# Mutating an antibody against a DjlA N-terminal domain protein

The target, a co-chaperone DjlA N-terminal domain-containing protein: MKFDLFLKSMDMGHCHDQKQREALFDLVLFLIVADGVITEQESEFMHKWLDTIEWNADLSKEEYYTTTLIKCYAAIKTDTVEDYLTHRAKLLIDEDMKQQAMQLVRDVAIADDELDAAEQQAIDLLSELLEK

The starting binder, an antibody Fv: VH: EVQLQESGPSLVKPSQTLSLTCSVTGDFRRILFWSWIRKFPGNKLEYMGYIVLFGGTVYHPSLKSRISITRDTSKNQYYLQLNSVTTEDTATYYCASFEVDVWGAGTTVTVSS VL: DIVLTQSPATLSVTPGDSVSLSCRASQSVEKFIHWYQQKSHESPRLLIKYASTRQSGIPSRFSGSGSGTDFTLSINSVETEDFGMYFCQQLDSVPFTFGGGTKLEIK

Here is the predicted structure of the unmutated complex.
């Protein structure tokens, strides 16, 4: 996974809606763990990115990160990925946020030479959902 | 296949620190969340907290001031420390990973003078 | 903390009966509920994950349903090995709290 590409494509500072910032973070985290595992490098990237996000929620950033990981794995283990991704994508109501999510999807598709079937299916679904 | 086994003292005096070890056999890298759970007399379960592989810890708010969960991946071990115990900490302690739905056998700890 | 209220506290039945155990959350936990069985002197055993998905190796007489705040574990035609404690756990929000349990016992 090419983490510097994600960092360059993400600018969360202009969006003040906490729900939309959470939704975008959730989608990125899902793409990173879509094959059911997370590496130390991927975890470091997600924490670094989370540190750049303006955060106004009751949960700490670490609590949000770990509960979101659990929910991502839950969707995979119960074969409810489409429902999970659809729910998170619908929270992105600002057009600028949708475009950032679409750019993320394109960047992941280009940067990861070792996409497995689960990652490709998630990318295809998100592309369809965000084009609406 | 992953197996978990708790070890540590069965009796601890009040005000002391309870220290338990969870030993893991099998491929621990498939397990992302390592939890400590305890069962009080009367069948009440309490989720104490967890540590994430390559990540931090999350603790039950009532325990934050006196709990520590740590790991040593070179030994495939996870640890619980609970400081300043009282008789109310008497319980059976389990380590568990709910990702693969594995629980240890449990270890009963009595806090008594 | 999210409170899970299980009812009834004790359920006395004859083998062959069908039963339903209730778990109610103090706020929505979507489908993030697990159900466990714990027999005497044993560790908890996962029966149902994420409200309705039966864990591998669990007999088909066990099923789960519900979403949001109201959840049910159903056991069709209870067998003698089914007696013991049943717990629900929510995994929506930390801390991942447990219900108080339902004891399933022989009548």
């Amino acid at each position: 996974m090419k983490f510097d590409l994600f960092l360059k494509s993400m600018d969360m500072g202009h969006c003040h809606d906490q729900k939309q910032r959470e939704a975008l973070f959730d989608l990125v985290l899902f793409l990173i763990v879509a094959d059911g595992v997370i590496t130390e490098q991927e975890s470091e990237f997600m924490h670094k990115w989370l540190d750049t996000i303006e955060w106004n929620a009751d949960l700490s950033k670490e609590e949000y990160y770990t509960t979101t990981l659990i929910k991502c794995y839950a969707a995979i283990k119960t074969d409810t990925v489409e429902d999970y991704l659809t729910h998170r994508a619908k929270l992105l109501i600002d057009e600028d946020m949708k475009q950032q999510a679409m750019q993320l999807v394109r960047d992941v598709a280009i940067a990861d030479d070792e996409l497995d079937a689960a990652e490709q299916q998630a990318i295809d679904l998100l592309s369809e959902l965000l084009e609406k | 296949e992953v197996q978990l086994q708790e070890s540590g003292p069965s009796l601890v005096k009040p005000s002391q620190t309870l220290s338990l070890t969870c030993s893991v056999t099998g491929d621990f890298r498939r397990i992302l969340f390592w939890s400590w759970i305890r069962k009080f007399p009367g069948n009440k379960l309490e989720y104490m907290g967890y540590i994430v592989l390559f990540g931090g810890t999350v603790y039950h708010p009532s325990l934050k001031s006196r709990i520590s969960i740590t790991r040593d991946t070179s030994k495939n071990q996870y640890y619980l420390q609970l400081n300043s115990v009282t008789t109310e900490d008497t319980a059976t302690y389990y380590c568990a990973s709910f990702e693969v739905d594995v629980w240890g056998a449990g270890t009963t700890v009595t806090v008594s003078s | 903390d999210i409170v899970l209220t299980q009812s009834p506290a004790t359920l006395s039945v004859t083998p062959g009966d069908s039963v339903s155990l209730s778990c109610r959350a103090s706020q929505s936990v979507e489908k993030f509920i697990h159900w466990y069985q714990q027999k005497s002197h044993e560790s908890p055993r996962l029966l149902i994950k994420y409200a309705s998905t039966r864990q591998s190796g669990i007999p088909s007489r066990f099923s789960g349903s519900g979403s949001g705040t109201d959840f049910t574990l159903s056991i069709n035609s209870v067998e003698t090995e089914d007696f013991g404690m049943y717990f629900c756990q929510q995994l929506d929000s930390v801390p991942f709290t447990f219900g108080g349990g339902t004891k399933l016992e022989i009548k």

The site is mostly helical. It takes in target Ser43, His47 and Leu50, a stretch from Glu62 to Thr78, and the loop residues Val37 and Ile38.

Binder residues are marked HC (heavy chain) or LC (light chain) and numbered sequentially along each chain, not by an antibody scheme. Unmarked residues belong to the target. All structures and outcomes here are computed, not measured.

## LC tyrosine 50 to tryptophan and LC phenylalanine 96 to tyrosine

The starting design has no reliable pose, so the contacts of these two aromatic residues are unknown. Once both mutations are introduced, the predicted interaction weakens. The variant has no reliable pose either, and no contacts explain the loss.

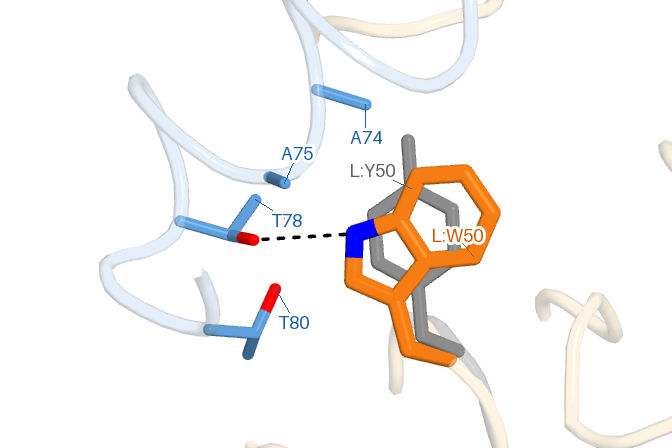
LC tyrosine 50 (gray, overlaid on the new pose) to tryptophan (orange), with target Ala74, Ala75, Thr78 and Thr80 in blue. The close-ups each come from a single predicted structure, whose polar contacts are dashed; a bond that most other predictions lack is treated as absent in the text.

## HC phenylalanine 54 to valine

This mutation trades a ring in CDR-H2 for a small branched side chain. The variant is predicted to be a weaker binder than the start. Its placement is uncertain, and so is the reason.

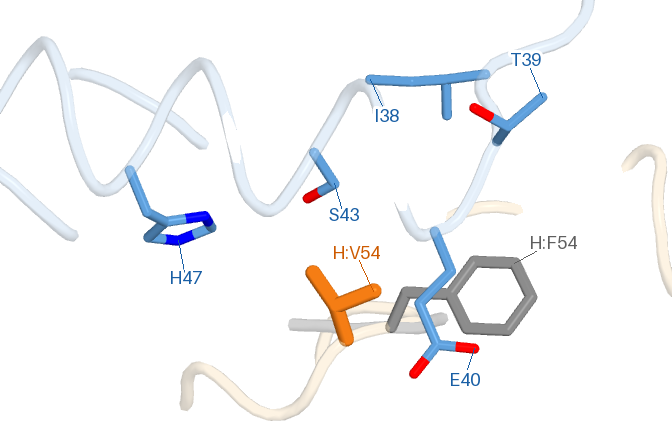
HC phenylalanine 54 to valine, with target Ile38, Ser43 and His47.

## LC threonine 53 to glutamate

Here CDR-L2 takes on a negative charge. The modelled bond with the target is weaker than in the starting design, again with no trustworthy pose to interpret.

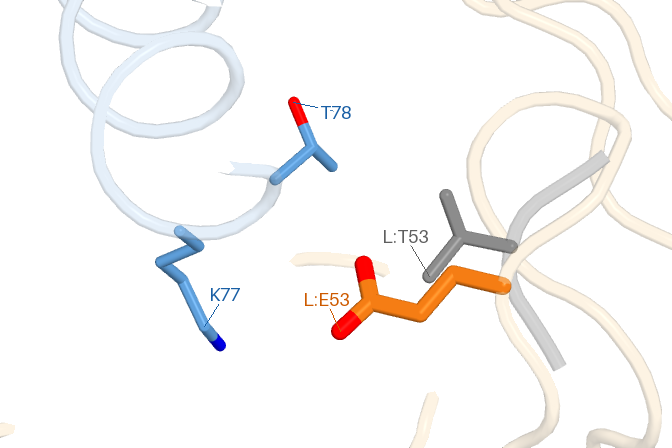
LC threonine 53 to glutamate, with target Lys77 and Thr78.

## HC phenylalanine 98 to tyrosine and LC phenylalanine 96 to tyrosine

The third CDR of each chain gains a hydroxyl group. The change seems to hurt predicted binding. No dependable contacts emerge, and the start remains the best design so far.

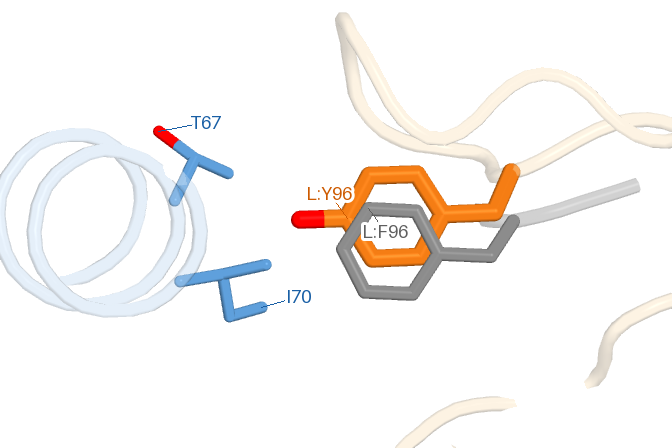
LC phenylalanine 96 to tyrosine, with target Thr67 and Ile70.

## HC valine 52 to leucine

This CDR-H2 side chain grows by one carbon. The short version: much better predicted binding.

The complex now has a confident pose, with HC Leu52 resting against Glu62 and Tyr65. Leucine's extra reach may let it fit against the tyrosine ring. This becomes the best design so far.

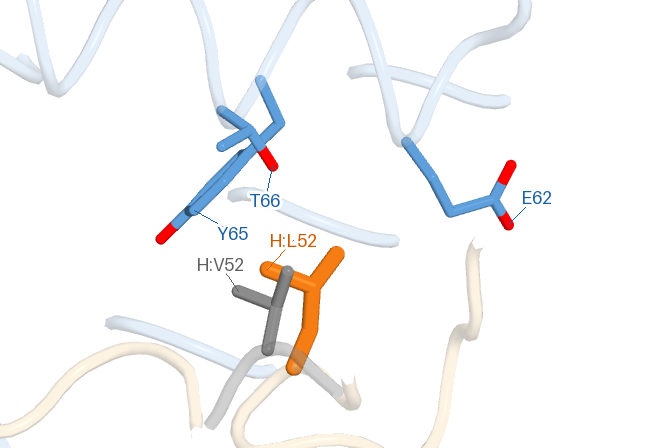
HC valine 52 to leucine, with the old binder overlaid on the new pose, beside target Glu62, Tyr65 and Thr66.

## HC leucine 52 to valine and LC lysine 31 to tyrosine

HC Leu52 lies against Glu62 and Tyr65, while LC Lys31 in CDR-L1 has no consistent partner. Mutating both is predicted to impair binding.

The valine meets Thr66 instead, and the tyrosine reaches Ala74. Other CDR-H2 contacts are reshuffled too. Losing the leucine is the likely cause, given its earlier effect alone, so both mutations are dropped.

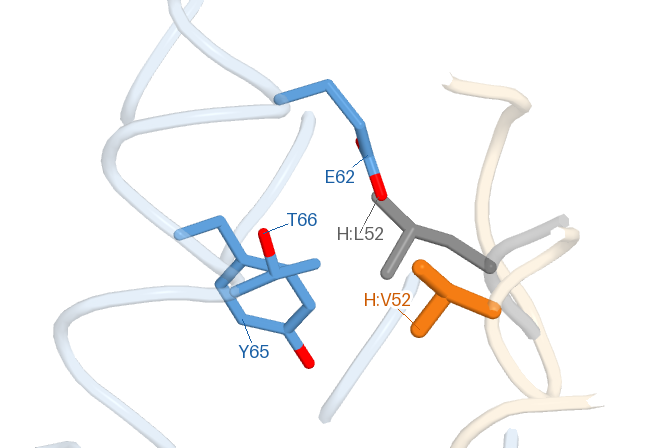
HC leucine 52 to valine, with target Glu62, Tyr65 and Thr66.

## LC lysine 31 to leucine

LC Lys31 makes no lasting contact in the best design so far. Once leucine is introduced, the predicted interaction persists about unaltered. Leucine finds no steady partner either, which probably explains the tie, and lysine stays.

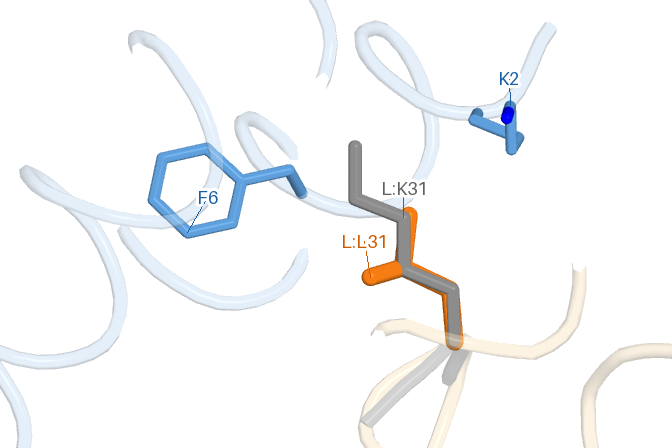
LC lysine 31 to leucine, with the old binder overlaid on the new pose, beside target Lys2 and Phe6.

## LC phenylalanine 96 to serine

In CDR-L3, LC Phe96 sits against Thr66 and Ile70. The serine variant is predicted to be a far weaker binder.

It can no longer be placed with confidence. A small polar side chain presumably cannot cover the nonpolar surface that the ring buries, so phenylalanine stays.

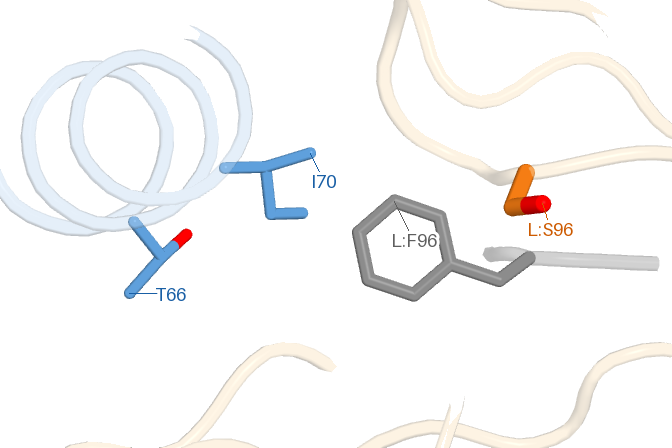
LC phenylalanine 96 to serine, with target Thr66 and Ile70.

## HC leucine 53 to asparagine and HC glutamate 99 to proline

HC Leu53 in CDR-H2 touches Ser43, and HC Glu99 in CDR-H3 leans on Tyr73. In this variant, the modelled bond with the target is stronger than in the best design so far.

The asparagine only grazes Ser43 and Tyr65. The proline keeps the Tyr73 contact, and HC Phe98 joins it there. Proline may stiffen the loop, and asparagine may suit the polar Ser43 neighborhood, but neither can be credited alone. Both carry forward.

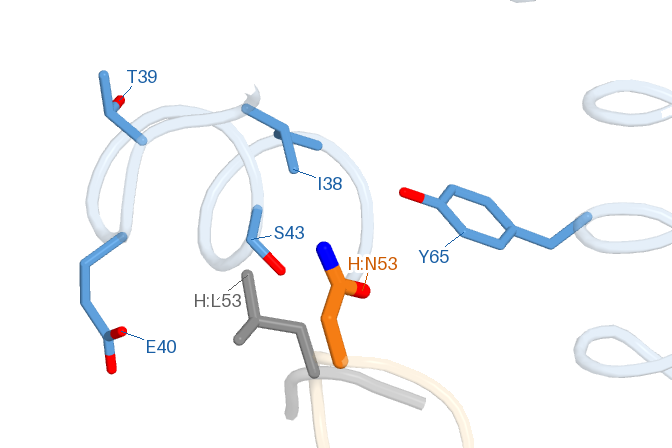
HC leucine 53 to asparagine, with target Ile38, Ser43 and Tyr65.

## HC glycine 56 to isoleucine

HC Gly56 in CDR-H2 just brushes Glu62. The change seems to hurt predicted binding badly.

Isoleucine reaches His47 and Glu62, but HC Leu52 loses Glu62 and HC Phe98 loses Tyr73. The added bulk, or the loss of glycine's backbone freedom, may shift the binder on its site. Glycine stays.

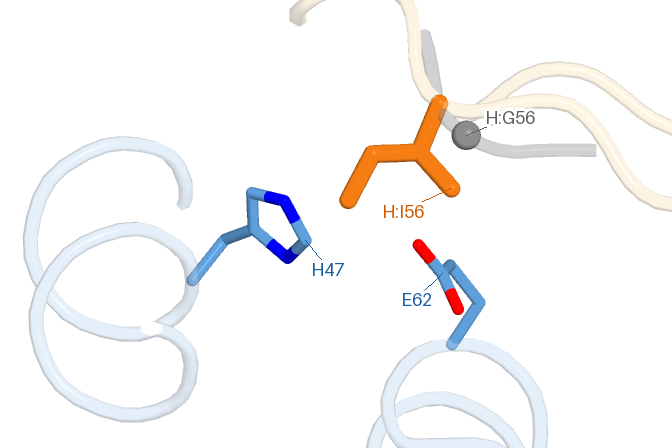
HC glycine 56 to isoleucine, with target His47 and Glu62.

## HC phenylalanine 54 to isoleucine

HC Phe54 rests on His47 and Tyr65. The short version: likely no change in predicted binding.

Isoleucine keeps both partners and adds a backbone hydrogen bond to His47. A ring appears unnecessary here, but with no gain the mutation is not kept.

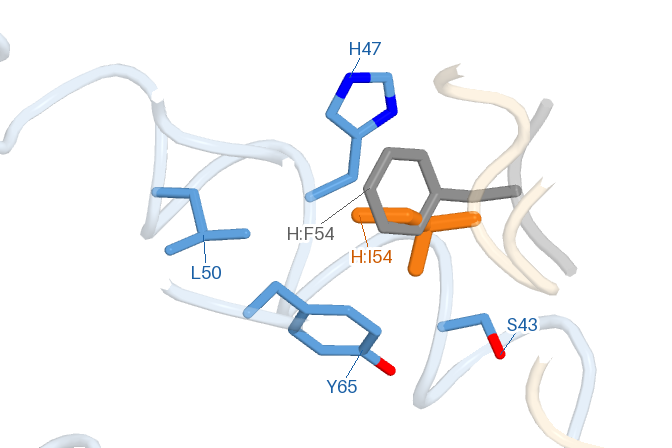
HC phenylalanine 54 to isoleucine, with target Ser43, His47, Leu50 and Tyr65.

## HC leucine 32 to tyrosine

HC Leu32 in CDR-H1 nestles among Ile38, Leu69 and Tyr73. Tyrosine probably makes no difference to computed binding.

It keeps Ile38 and Leu69 and exchanges Tyr73 for Val33, which may be an even trade of hydrophobic surface. Leucine stays.

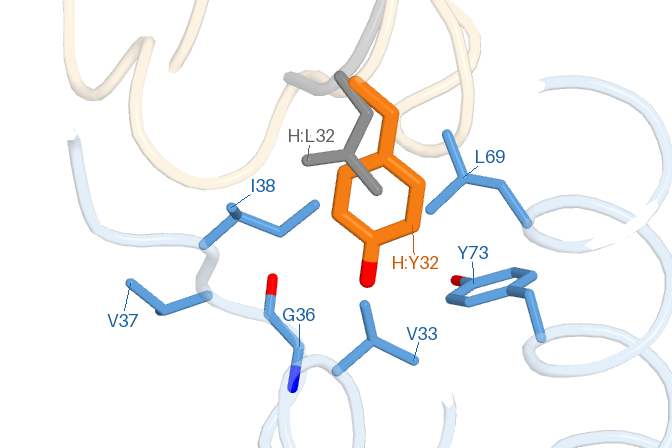
HC leucine 32 to tyrosine, with target Val33, Ile38, Leu69 and Tyr73.

## HC arginine 30 to tyrosine, LC phenylalanine 32 to tryptophan and LC leucine 91 to asparagine

HC Arg30 in CDR-H1 hydrogen-bonds to the Gly36 backbone and touches Val37. LC Phe32 in CDR-L1 covers Ile70, Lys71 and Ala74, and LC Leu91 in CDR-L3 also meets Ile70. Once all three mutations are introduced, the predicted interaction weakens sharply.

The pose becomes unreliable, and the variant is dropped. A larger ring and a polar amide may both disturb packing around Ile70, though losing the arginine could matter too.

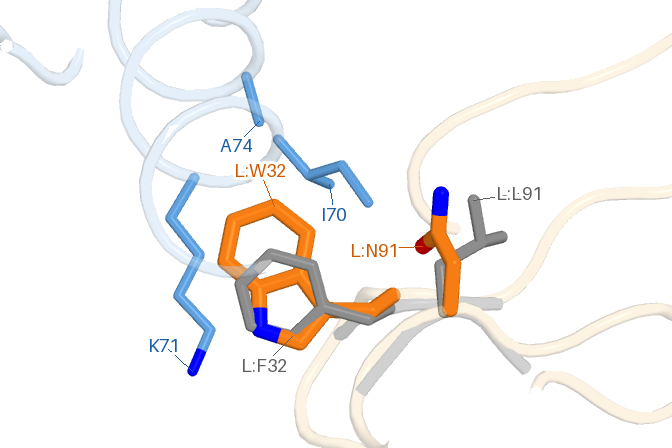
LC phenylalanine 32 to tryptophan and LC leucine 91 to asparagine, with target Ile70, Lys71 and Ala74.

## HC phenylalanine 54 to isoleucine and LC lysine 31 to isoleucine

HC Phe54 contacts His47 and Tyr65. In the best design so far, LC Lys31 now hydrogen-bonds to Thr78 and Thr80. The double variant is predicted to be about as effective a binder.

HC Ile54 meets Ser43, His47 and Tyr65, while LC Ile31 only skims Thr78. The lysine's hydrogen bonds seem dispensable, perhaps because water can replace them. Neither mutation is kept.

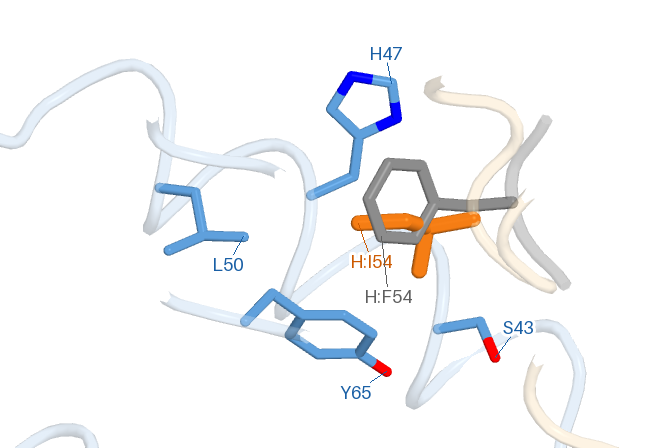
HC phenylalanine 54 to isoleucine, with target Ser43, His47, Leu50 and Tyr65.

## LC phenylalanine 32 to leucine, LC threonine 53 to valine and LC valine 94 to serine

LC Phe32 spans Ile70, Lys71 and Ala74. LC Thr53 lightly touches Lys77 and Thr78, and LC Val94 in CDR-L3 sits against Glu63. In this variant, the modelled bond with the target is stronger than in the best design so far.

The leucine keeps only Ile70, the valine settles against Lys77, and the serine hardly reaches Glu63. Valine may suit the lysine's carbon chain, and serine may be more comfortable beside a charge, but their effects cannot be separated. All three carry forward.

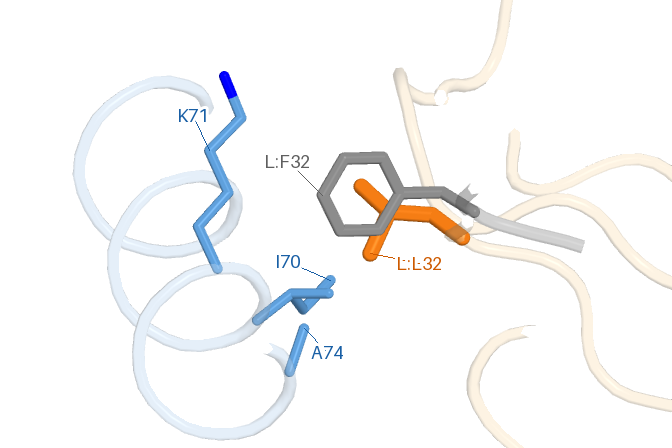
LC phenylalanine 32 to leucine, with target Ile70, Lys71 and Ala74.

## HC phenylalanine 54 to isoleucine, with the new light chain

HC Phe54 still lies on His47 and Tyr65. The change seems to do nothing for predicted binding. Isoleucine holds both contacts and adds Ser43, again suggesting that the two side chains are interchangeable here. Phenylalanine stays.

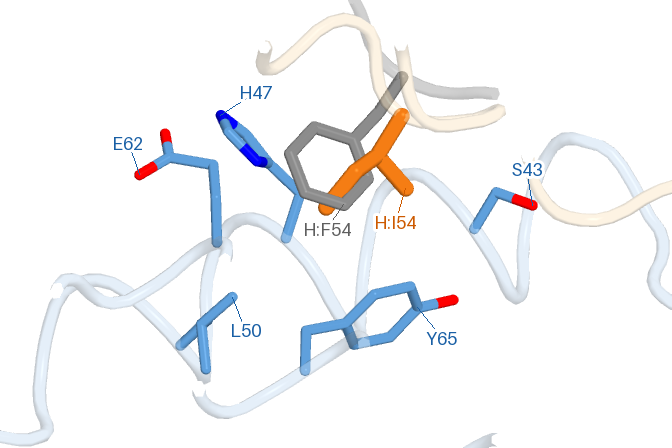
HC phenylalanine 54 to isoleucine, with target Ser43, His47, Glu62 and Tyr65.

## HC tyrosine 50 to serine, LC glutamate 30 to valine and LC phenylalanine 96 to valine

HC Tyr50 in CDR-H2 presses against Thr66 and hydrogen-bonds to it. LC Glu30 in CDR-L1 grazes Lys71, and LC Phe96 covers Thr66 and Ile70. The short version: likely worse predicted binding.

None of the new side chains makes a steady contact, and LC Leu32 loses Ile70. Removing two rings from around Thr66 plausibly costs more than new HC contacts with Thr66 and Leu69 repay. The variant is dropped.

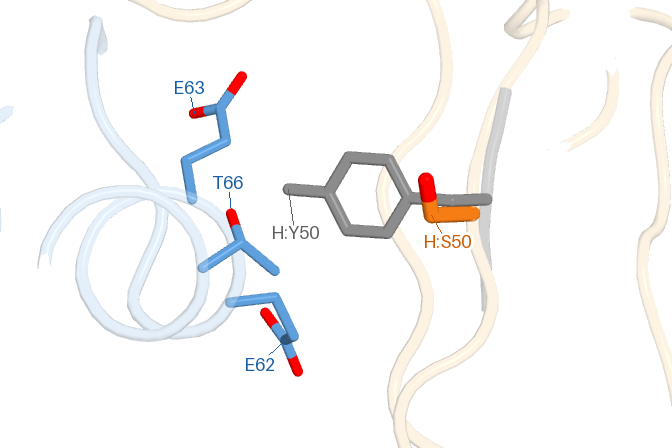
HC tyrosine 50 to serine, with target Glu62, Glu63 and Thr66.

## The best design overall

The best design carries HC Leu52, HC Asn53 and HC Pro99 together with LC Leu32, LC Val53 and LC Ser94. It is predicted to bind far better than the start, with a confidently modelled interface.

Its sequence: VH: EVQLQESGPSLVKPSQTLSLTCSVTGDFRRILFWSWIRKFPGNKLEYMGYILNFGGTVYHPSLKSRISITRDTSKNQYYLQLNSVTTEDTATYYCASFPVDVWGAGTTVTVSS VL: DIVLTQSPATLSVTPGDSVSLSCRASQSVEKLIHWYQQKSHESPRLLIKYASVRQSGIPSRFSGSGSGTDFTLSINSVETEDFGMYFCQQLDSSPFTFGGGTKLEIK

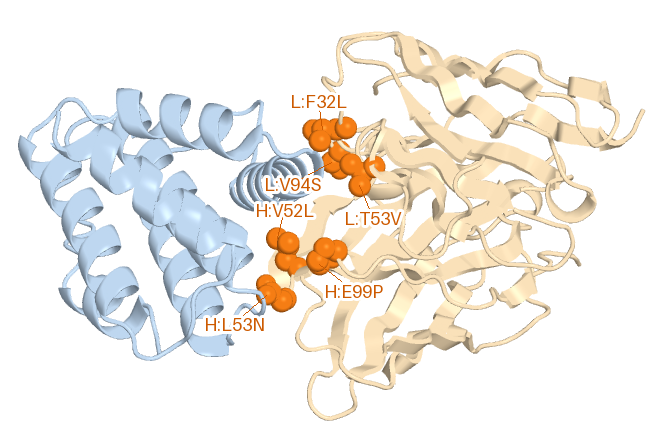
The whole complex, with the target pale blue, the binder pale orange and the mutated side chains as orange spheres.

## What this target wants

The predictions favor hydrophobic cover along the helix from Glu62 to Lys77. Ile70 is surrounded by HC Phe33, HC Phe98, LC Leu32, LC Leu91 and LC Phe96. Tyr73 is met by HC Leu32, HC Phe98, HC Pro99 and LC Tyr50, while HC Tyr50 gives Thr66 both a ring and a hydrogen bond.

The clearest single gain is leucine over valine at HC 52, against Glu62 and Tyr65. The predictions also favor phenylalanine at LC 96 and glycine at HC 56. Polar residues at HC 53 and LC 94, proline at HC 99 and aliphatic residues at LC 32 and LC 53 are supported only in combination.

Some positions allow a choice. HC 54 accepts phenylalanine or isoleucine, although the smaller valine fares worse in the starting design. HC 32 accepts leucine or tyrosine, and LC 31 tolerates losing its charge.

The changes to avoid, by these predictions, are shrinking LC Phe96, putting a bulky residue at HC 56, and combinations that strip rings from Thr66 or bring bulk and polarity to Ile70. An added contact does not by itself promise better predicted binding, especially when it displaces existing packing.